Researcher: The target is a nucleotidyltransferase domain-containing protein from Chloroflexota.
Target sequence: MREYHWPAEGTQLVAGVQPPGFAPVTEEALDEIVRRIVAELQPEKIILFGSYAYGAPSGDSDADLLVIMETDARSADRYLAVSRLLRPRPFPLDILVKTPGEIAQALERGDFFIHEIVTQGRVLYERYH
Starting binder: QDDFTKEVIRRAYEELRRRVPDVSPDEDAFLKRRFLRVVERSLLPEPYSDEEIRETVAEFLEDAAQDAKERLARRRAAQ
Structures and binding changes here are all computed, with binding judged by how a structure prediction model rates the interface and not by any lab measurement. What's the verdict on F30->Y + V38->T, both in the binder's helix 2?

Modeller: Favourable: binding is predicted to improve, so both edits are carried forward in the new lead. F30 packs against the target's D60. Y30 instead packs against the target's D62 and hydrogen-bonds to it, probably helped by a hydroxyl that phenylalanine lacks. T38 keeps V38's contact with the target's Y79. The edits come together, so neither can claim the gain.

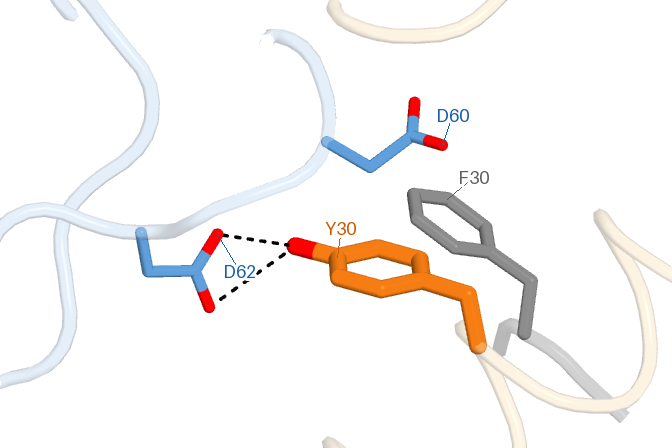
F30->Y is shown with the old side chain in gray, the new one in orange, and the target's D60 and D62 in blue. These views use one predicted model apiece and draw its polar contacts as dashes; the description keeps to bonds found in a majority of the models.

Researcher: Moving to helix 3, how would E59->I + D67->V change the interaction with the target?

Modeller: It would weaken it, by prediction, so the current lead stays. The binder's E59 has a salt bridge to the target's R84, and D67 has salt bridges to its R87 and R89. I59 keeps only packing on L80, and V67 only packing on R87. A likely reason is lost charge pairing: neither new side chain can answer an arginine's positive charge.

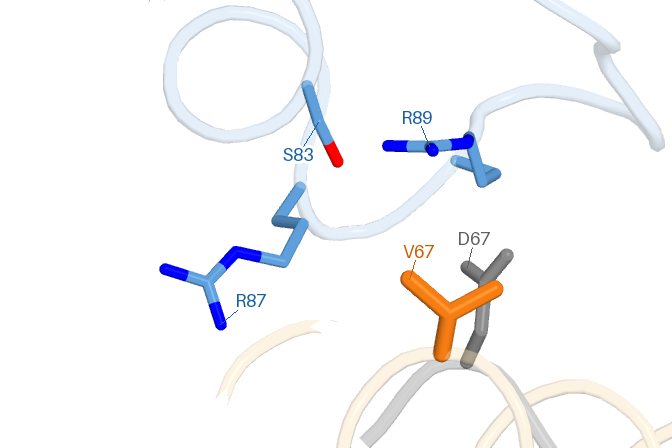
D67->V is shown beside the target's S83, R87 and R89.

Researcher: True or false: with R34->S in helix 2 and F60->K in helix 3, the binder no longer binds the target as well as the current lead.

Modeller: True, it is predicted to bind less well, and neither edit is kept. R34 has a salt bridge to the target's D62 and a hydrogen bond to the backbone of L93, whereas S34 hardly reaches D62. F60 packs on the target's A76, Y79 and L80, but K60 keeps only Y79. The loss plausibly reflects a missing positive charge, less nonpolar packing, or both.

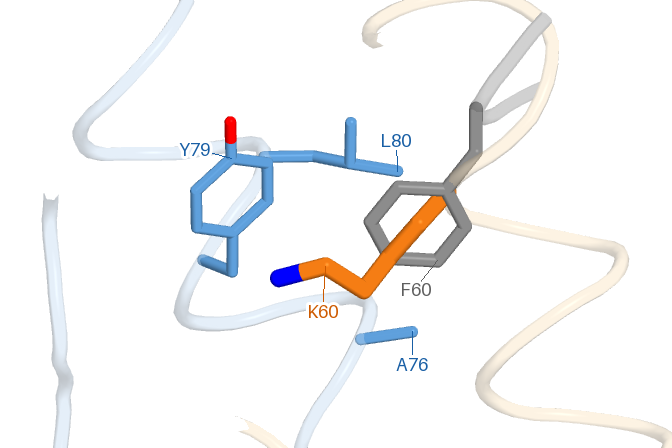
F60->K is shown with the target's A76, Y79 and L80.

Researcher: Could D67->W + R71->K, again in helix 3, cost the binder some of its grip on the target?

Modeller: Yes, the predicted grip loosens a great deal, and the lead is unchanged. W67 gives up D67's salt bridges to the target's R87 and R89, with only slight contact left at R89. R71 packs on the target's F22 and P92, while K71 has just a faint touch on F22. Tryptophan is large but uncharged, so it probably cannot replace an acid beside those arginines.

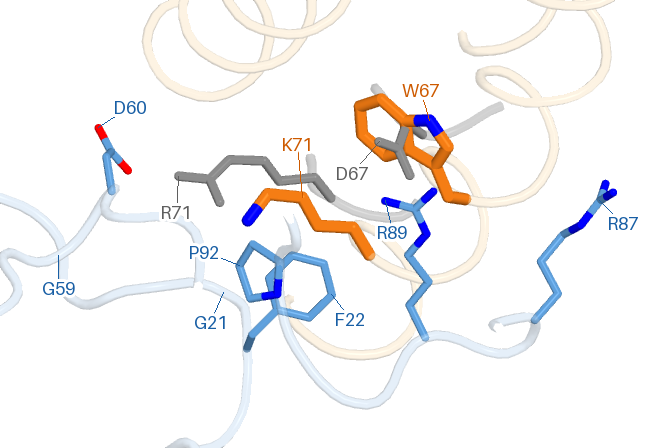
D67->W and R71->K are shown with the target's G21, F22, G59, D60, R87, R89 and P92.

Researcher: Does S42->D + A78->S, one edit in helix 2 and one in helix 3, compromise recognition of the target?

Modeller: Yes, recognition is predicted to be badly compromised, so both edits are dropped. D42 packs on the target's Y79 where S42 packs on A76, and S78 makes weaker contact with P20 than A78 does. Elsewhere, Y30 loses D62 and the binder's E52 loses its salt bridge to the target's R74. The contacts at the two edited positions don't explain so large a drop.

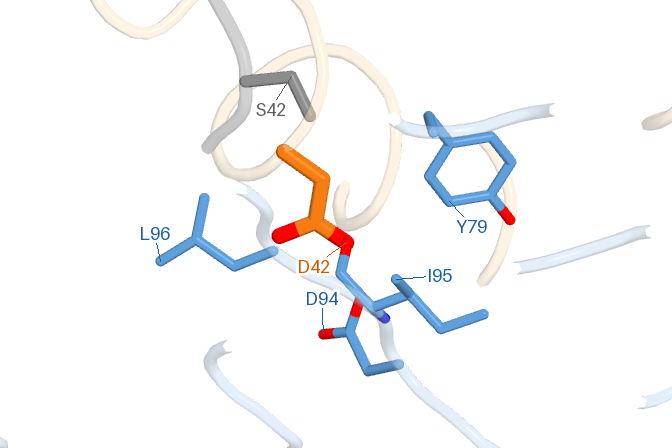
S42->D is shown with the target's Y79, D94, I95 and L96, the old binder being laid onto the new pose.

Researcher: What's the verdict on R41->W in helix 2 with E70->Y in helix 3?

Modeller: Favourable, with better binding predicted. This mutant becomes the current lead, carrying W41 and Y70 alongside Y30 and T38. R41 has a salt bridge to the target's D94; W41 trades it for packing on F49, D94, I95, L96 and F113. E70 packs on P88, while Y70 packs on P20, G21, A23 and P92 and hydrogen-bonds to P20's backbone. Large aromatic side chains probably suit these largely nonpolar surroundings. The pose also shifts, and the binder's R34 gains salt bridges to the target's D64 and D94, so the credit can't be divided.

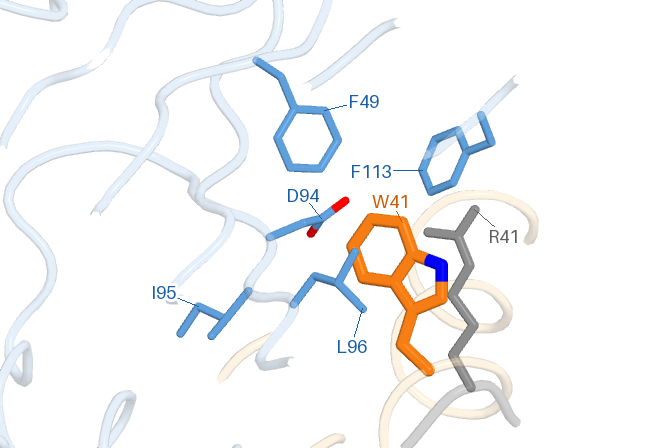
R41->W is shown with the target's F49, D94, I95, L96 and F113, the old binder being laid onto the new pose.

Researcher: Against that new lead, how would R34->S + D67->I change the interaction with the target?

Modeller: It would weaken it severely, according to the prediction, so the lead holds. R34 now forms salt bridges with the target's D62, D64 and D94; S34 has no lasting contact. I67 keeps D67's packing on P92 but loses its salt bridge to R89 and its hydrogen bond to L93's backbone. Loss of charge at both positions is a reasonable explanation, though the pose moves too.

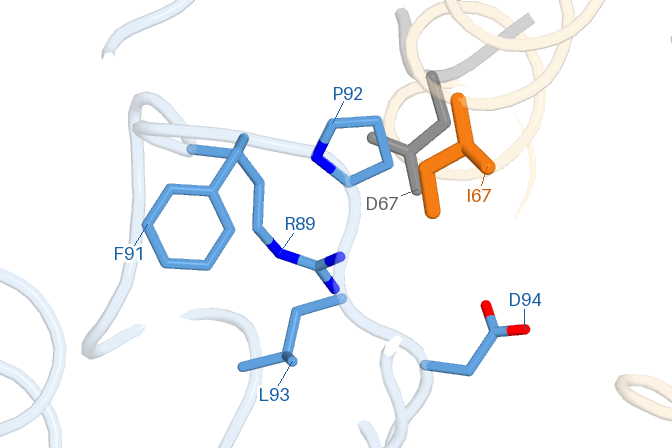
D67->I is shown with the target's R89, F91, P92, L93 and D94.

Researcher: True or false: with S42->T + Q66->A, the binder no longer binds the target as well as the current lead.

Modeller: False; it is predicted to bind about as well, which is no reason to replace the lead. T42 keeps the backbone-to-backbone hydrogen bond with the target's A76 and the packing on Y79, adding contact with S75 and A76. Q66 only grazes the target's P88 and R89, so shortening it to alanine probably gives up little.

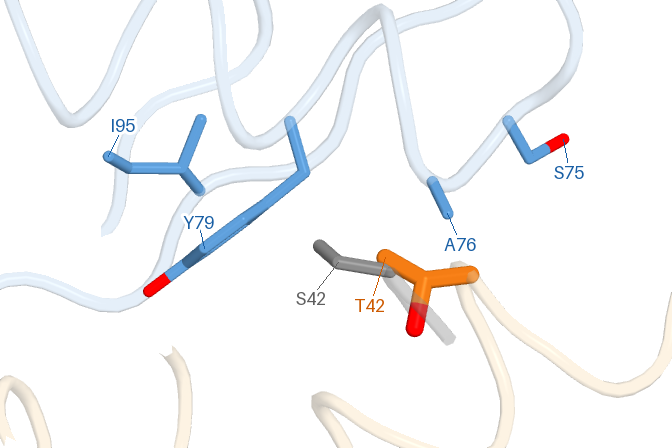
S42->T is shown with the target's S75, A76, Y79 and I95.

Researcher: Could Q66->A + Y70->E cost the binder some of its grip on the target?

Modeller: Yes, much of the predicted grip goes, and the lead stays. A66 packs on the target's R87. E70 packs on P88, but Y70's contacts with P20, G21, A23 and P92 disappear. Since Q66->A is neutral alongside S42->T, suspicion falls on Y70->E, whose charged side chain lacks tyrosine's aromatic ring. The pose shift keeps that an inference.

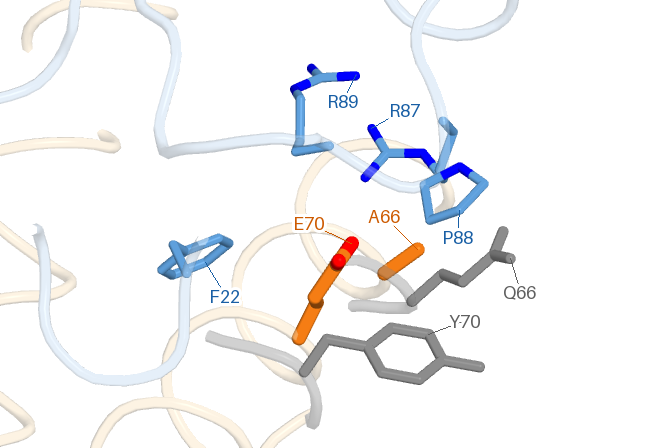
Y70->E and Q66->A are shown with the target's F22, R87, P88 and R89, the old binder being laid onto the new pose.

Researcher: Does D63->M + R71->Y in helix 3 compromise recognition of the target?

Modeller: Yes, a large loss of recognition is predicted, so neither edit is adopted. D63 has salt bridges to the target's R87 and R89 and hydrogen bonds to Y79 and S83; M63 offers only packing, on L80, S83 and R87. R71 has salt bridges to the target's D62 and D94, while Y71 packs on F22 and P92. Both edits remove a charge that has opposite partners, which probably matters more than the packing gained.

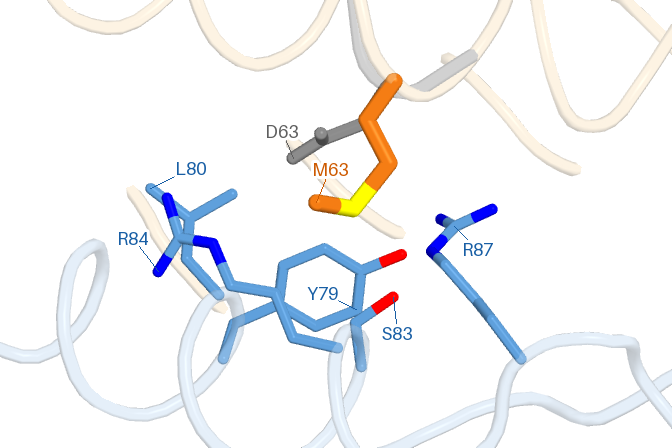
D63->M is shown with the target's Y79, L80, S83, R84 and R87, the old binder being laid onto the new pose.

Researcher: What's the verdict on I9->V in helix 1 together with Q66->A?

Modeller: Neutral. Predicted binding is about unchanged, and the lead is retained. Position 9 has no lasting target contact with either side chain, and A66 loses only Q66's slight touch on P88 and R89. Small changes at the edge of the interface, or away from it, plausibly cost little.

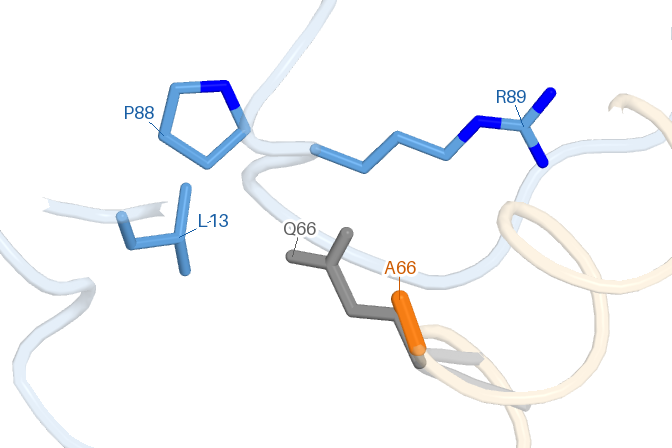
Q66->A is shown with the target's L13, P88 and R89.

Researcher: How would S42->T + Y70->E change the interaction with the target?

Modeller: It would weaken it greatly, by prediction, so the current lead remains. T42 again keeps its backbone hydrogen bond with A76 and its packing on Y79. E70 packs on P88 and loses Y70's contacts around P20. With S42->T neutral in its earlier pairing, Y70->E again looks the likelier source of the loss, though the pose shifts here as well.

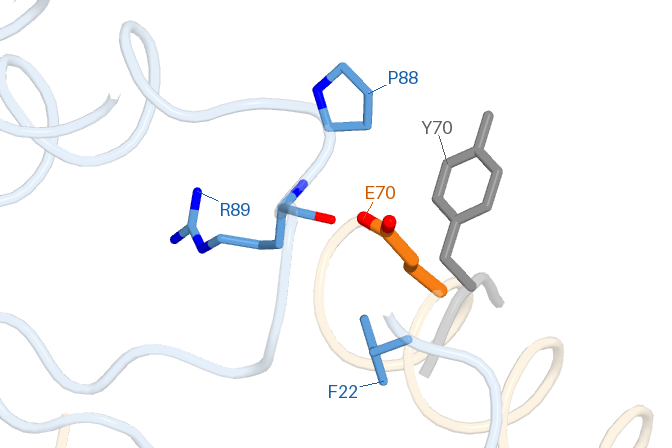
Y70->E is shown with the target's F22, P88 and R89, the old binder being laid onto the new pose.

Researcher: True or false: with R34->Y + E62->K, the binder no longer binds the target as well as the current lead.

Modeller: True, it is predicted to bind far less well, and both edits are left out. Y34 hydrogen-bonds to the backbone of the target's D60 and packs on D94, but R34's three salt bridges are gone. In helix 3, K62 sits near the target's R87, a like charge. Missing positive charge at 34 and repulsion at 62 could each contribute.

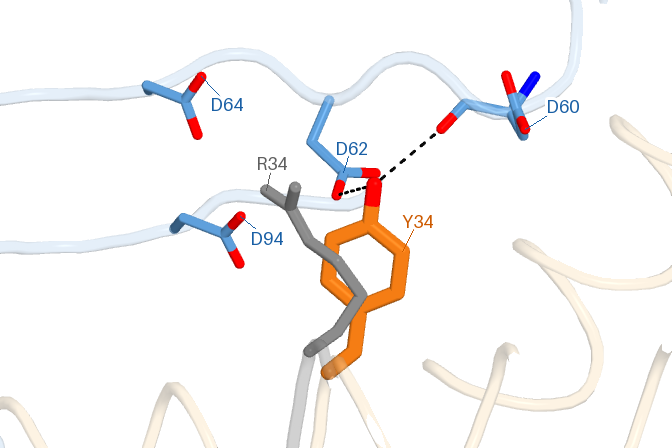
R34->Y is shown with the target's D60, D62, D64 and D94.

Researcher: Could W41->F + E59->K cost the binder some of its grip on the target?

Modeller: Yes, the grip is predicted to loosen, so W41 and E59 stay in the lead. F41 packs only on the target's F113, losing F49, D94, I95 and L96, perhaps because phenylalanine is smaller. K59 gains a salt bridge to the target's D77 but gives up E59's pairings with R84 and R87. The edits' shares can't be separated.

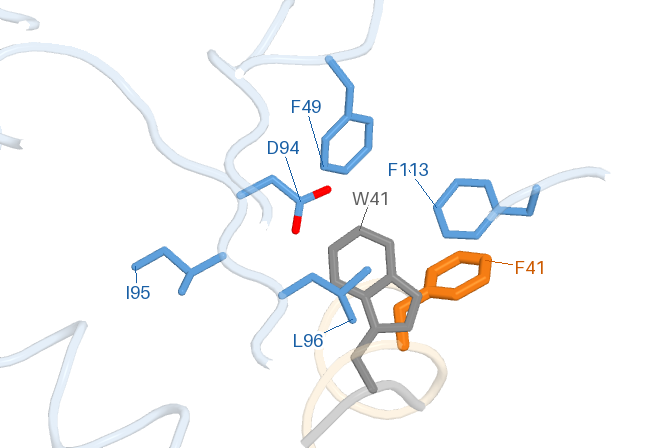
W41->F is shown with the target's F49, D94, I95, L96 and F113.

Researcher: Does Y48->W, in the loop before helix 3, with E59->Y compromise recognition of the target?

Modeller: Yes, recognition is predicted to suffer badly, and the lead is unchanged. W48 packs on the target's R74 but loses Y48's packing on A76 and its hydrogen bonds to the backbone of S75 and A76. Y59 still packs on L80, without E59's salt bridges to R84 and R87. Losing that negative charge is one probable cause.

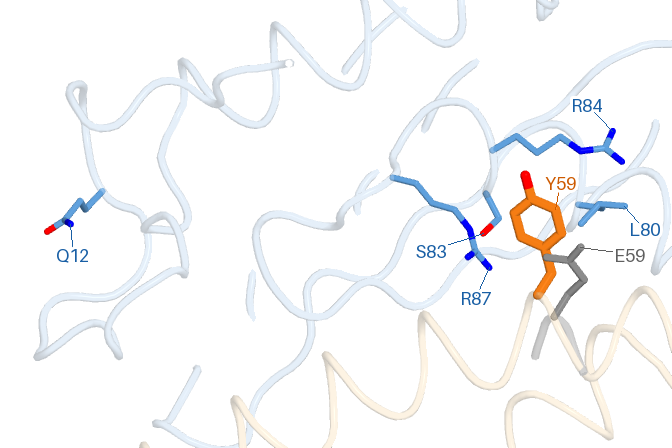
E59->Y is shown with the target's Q12, L80, S83, R84 and R87.

Researcher: What's the verdict on V57->I + Y70->V in helix 3?

Modeller: Unfavourable, with much weaker binding predicted, so neither edit goes forward. V70 packs on the target's G21, F22 and P92, but drops the contacts with P20 and A23, including the hydrogen bond to P20's backbone. Valine is smaller and has no hydroxyl, which may explain part of the loss. I57 also loses V57's packing on the target's W6.

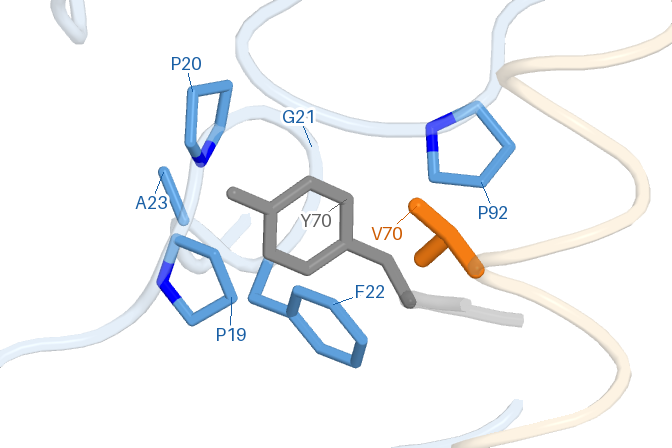
Y70->V is shown with the target's P19, P20, G21, F22, A23 and P92.

Researcher: How would Y48->M + Y70->L change the interaction with the target?

Modeller: It would weaken it sharply, by prediction, leaving the lead in place. M48 barely reaches the target's R74 and A76 and loses the hydrogen bonds to the backbone of S75 and A76. L70 packs on R89, F91 and P92 instead of around P20. Both edits remove a tyrosine hydroxyl that has a backbone partner, a plausible shared weakness.

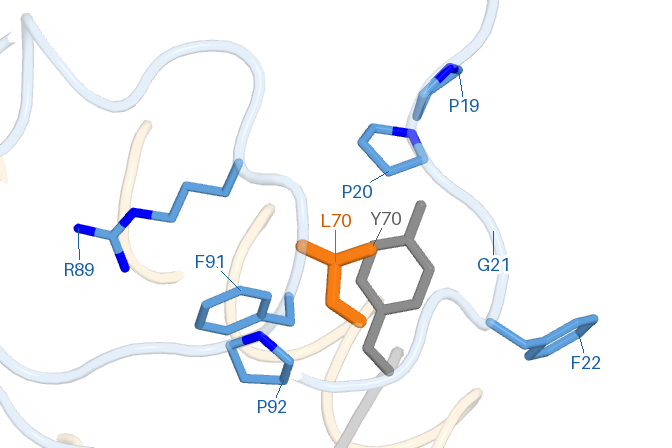
Y70->L is shown with the target's P19, P20, G21, F22, R89, F91 and P92.

Researcher: True or false: with V23->L, in a loop, and Y70->E, the binder no longer binds the target as well as the current lead.

Modeller: True, it is predicted to bind far less well, and the lead stands. Position 23 has no lasting target contact before or after. E70 gains a salt bridge to the target's R87 and a hydrogen bond to R89's backbone, yet loses Y70's contacts around P20. The new polar contacts apparently don't compensate, though the pose shifts too.

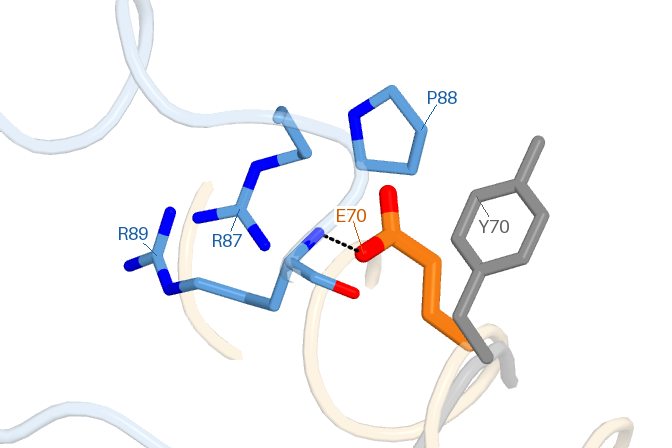
Y70->E is shown with the target's R87, P88 and R89, the old binder being laid onto the new pose.

Researcher: Could R34->S + Y70->E cost the binder some of its grip on the target?

Modeller: Yes, the predicted grip loosens, so R34 and Y70 are kept. S34 hydrogen-bonds to the target's D62 and D94 but cannot form R34's salt bridges. E70 packs on P88, away from P20. The drop is plain but smaller than in the other Y70->E mutants, and the contacts don't show why.

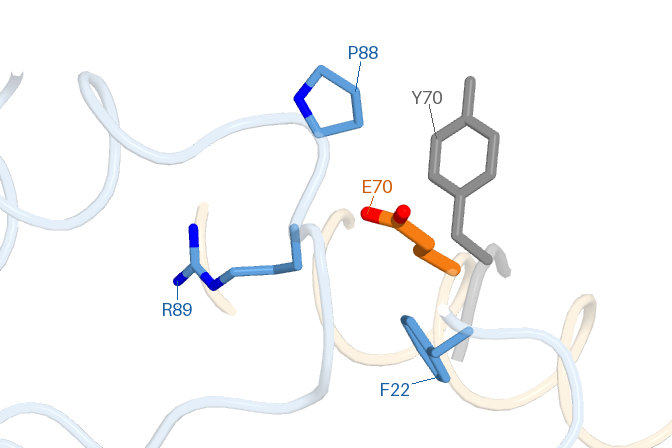
Y70->E is shown with the target's F22, P88 and R89, the old binder being laid onto the new pose.

Researcher: Which design finishes as the best?

Modeller: The one carrying F30->Y, V38->T, R41->W and E70->Y, predicted to bind far better than the starting design.
Final binder: QDDFTKEVIRRAYEELRRRVPDVSPDEDAYLKRRFLRTVEWSLLPEPYSDEEIRETVAEFLEDAAQDAKYRLARRRAAQ

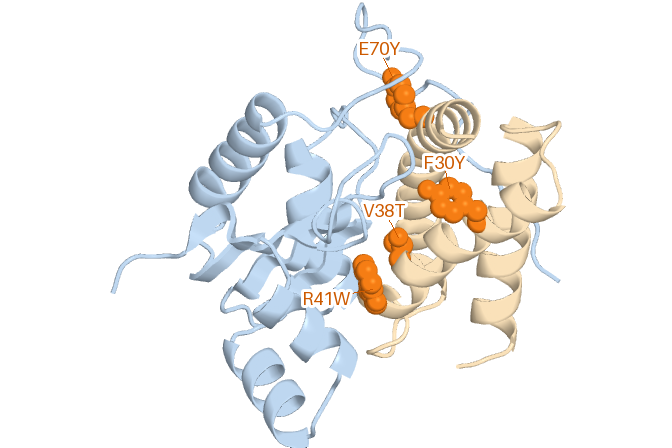
The whole final complex has the target in pale blue, the binder in pale orange, and the side chains that differ from the start as orange spheres.

Researcher: So what does this target want from a binder?

Modeller: The predictions favor matching its charges and filling its nonpolar surfaces. Against the target's acidic D62, D64 and D94, arginine suits position 34: serine and tyrosine both accompany losses. R71 is best kept too, since neither lysine nor tyrosine preserves its contacts. Against the target's R84, R87 and R89, acids suit positions 59, 63 and 67; every uncharged replacement tried there, and lysine at 59, belongs to a weaker mutant.

At position 41, a broad aromatic is favored over F49, I95, L96 and F113, with tryptophan ahead of phenylalanine as far as paired edits can tell. Position 70 favors tyrosine, which packs around P20 and bonds to its backbone; glutamate, valine and leucine all come with losses. Y48 also seems worth keeping for its bonds to the backbone of S75 and A76, and Y30 for its bond to D62.

Position 66 tolerates alanine, and 42 tolerates threonine, while aspartate at 42 appears only in a much weaker mutant. What to avoid, then, is removing a charge that has an opposite partner, or putting a small or charged side chain where a large aromatic packs. Because the edits come in pairs, these remain predicted tendencies, not isolated effects.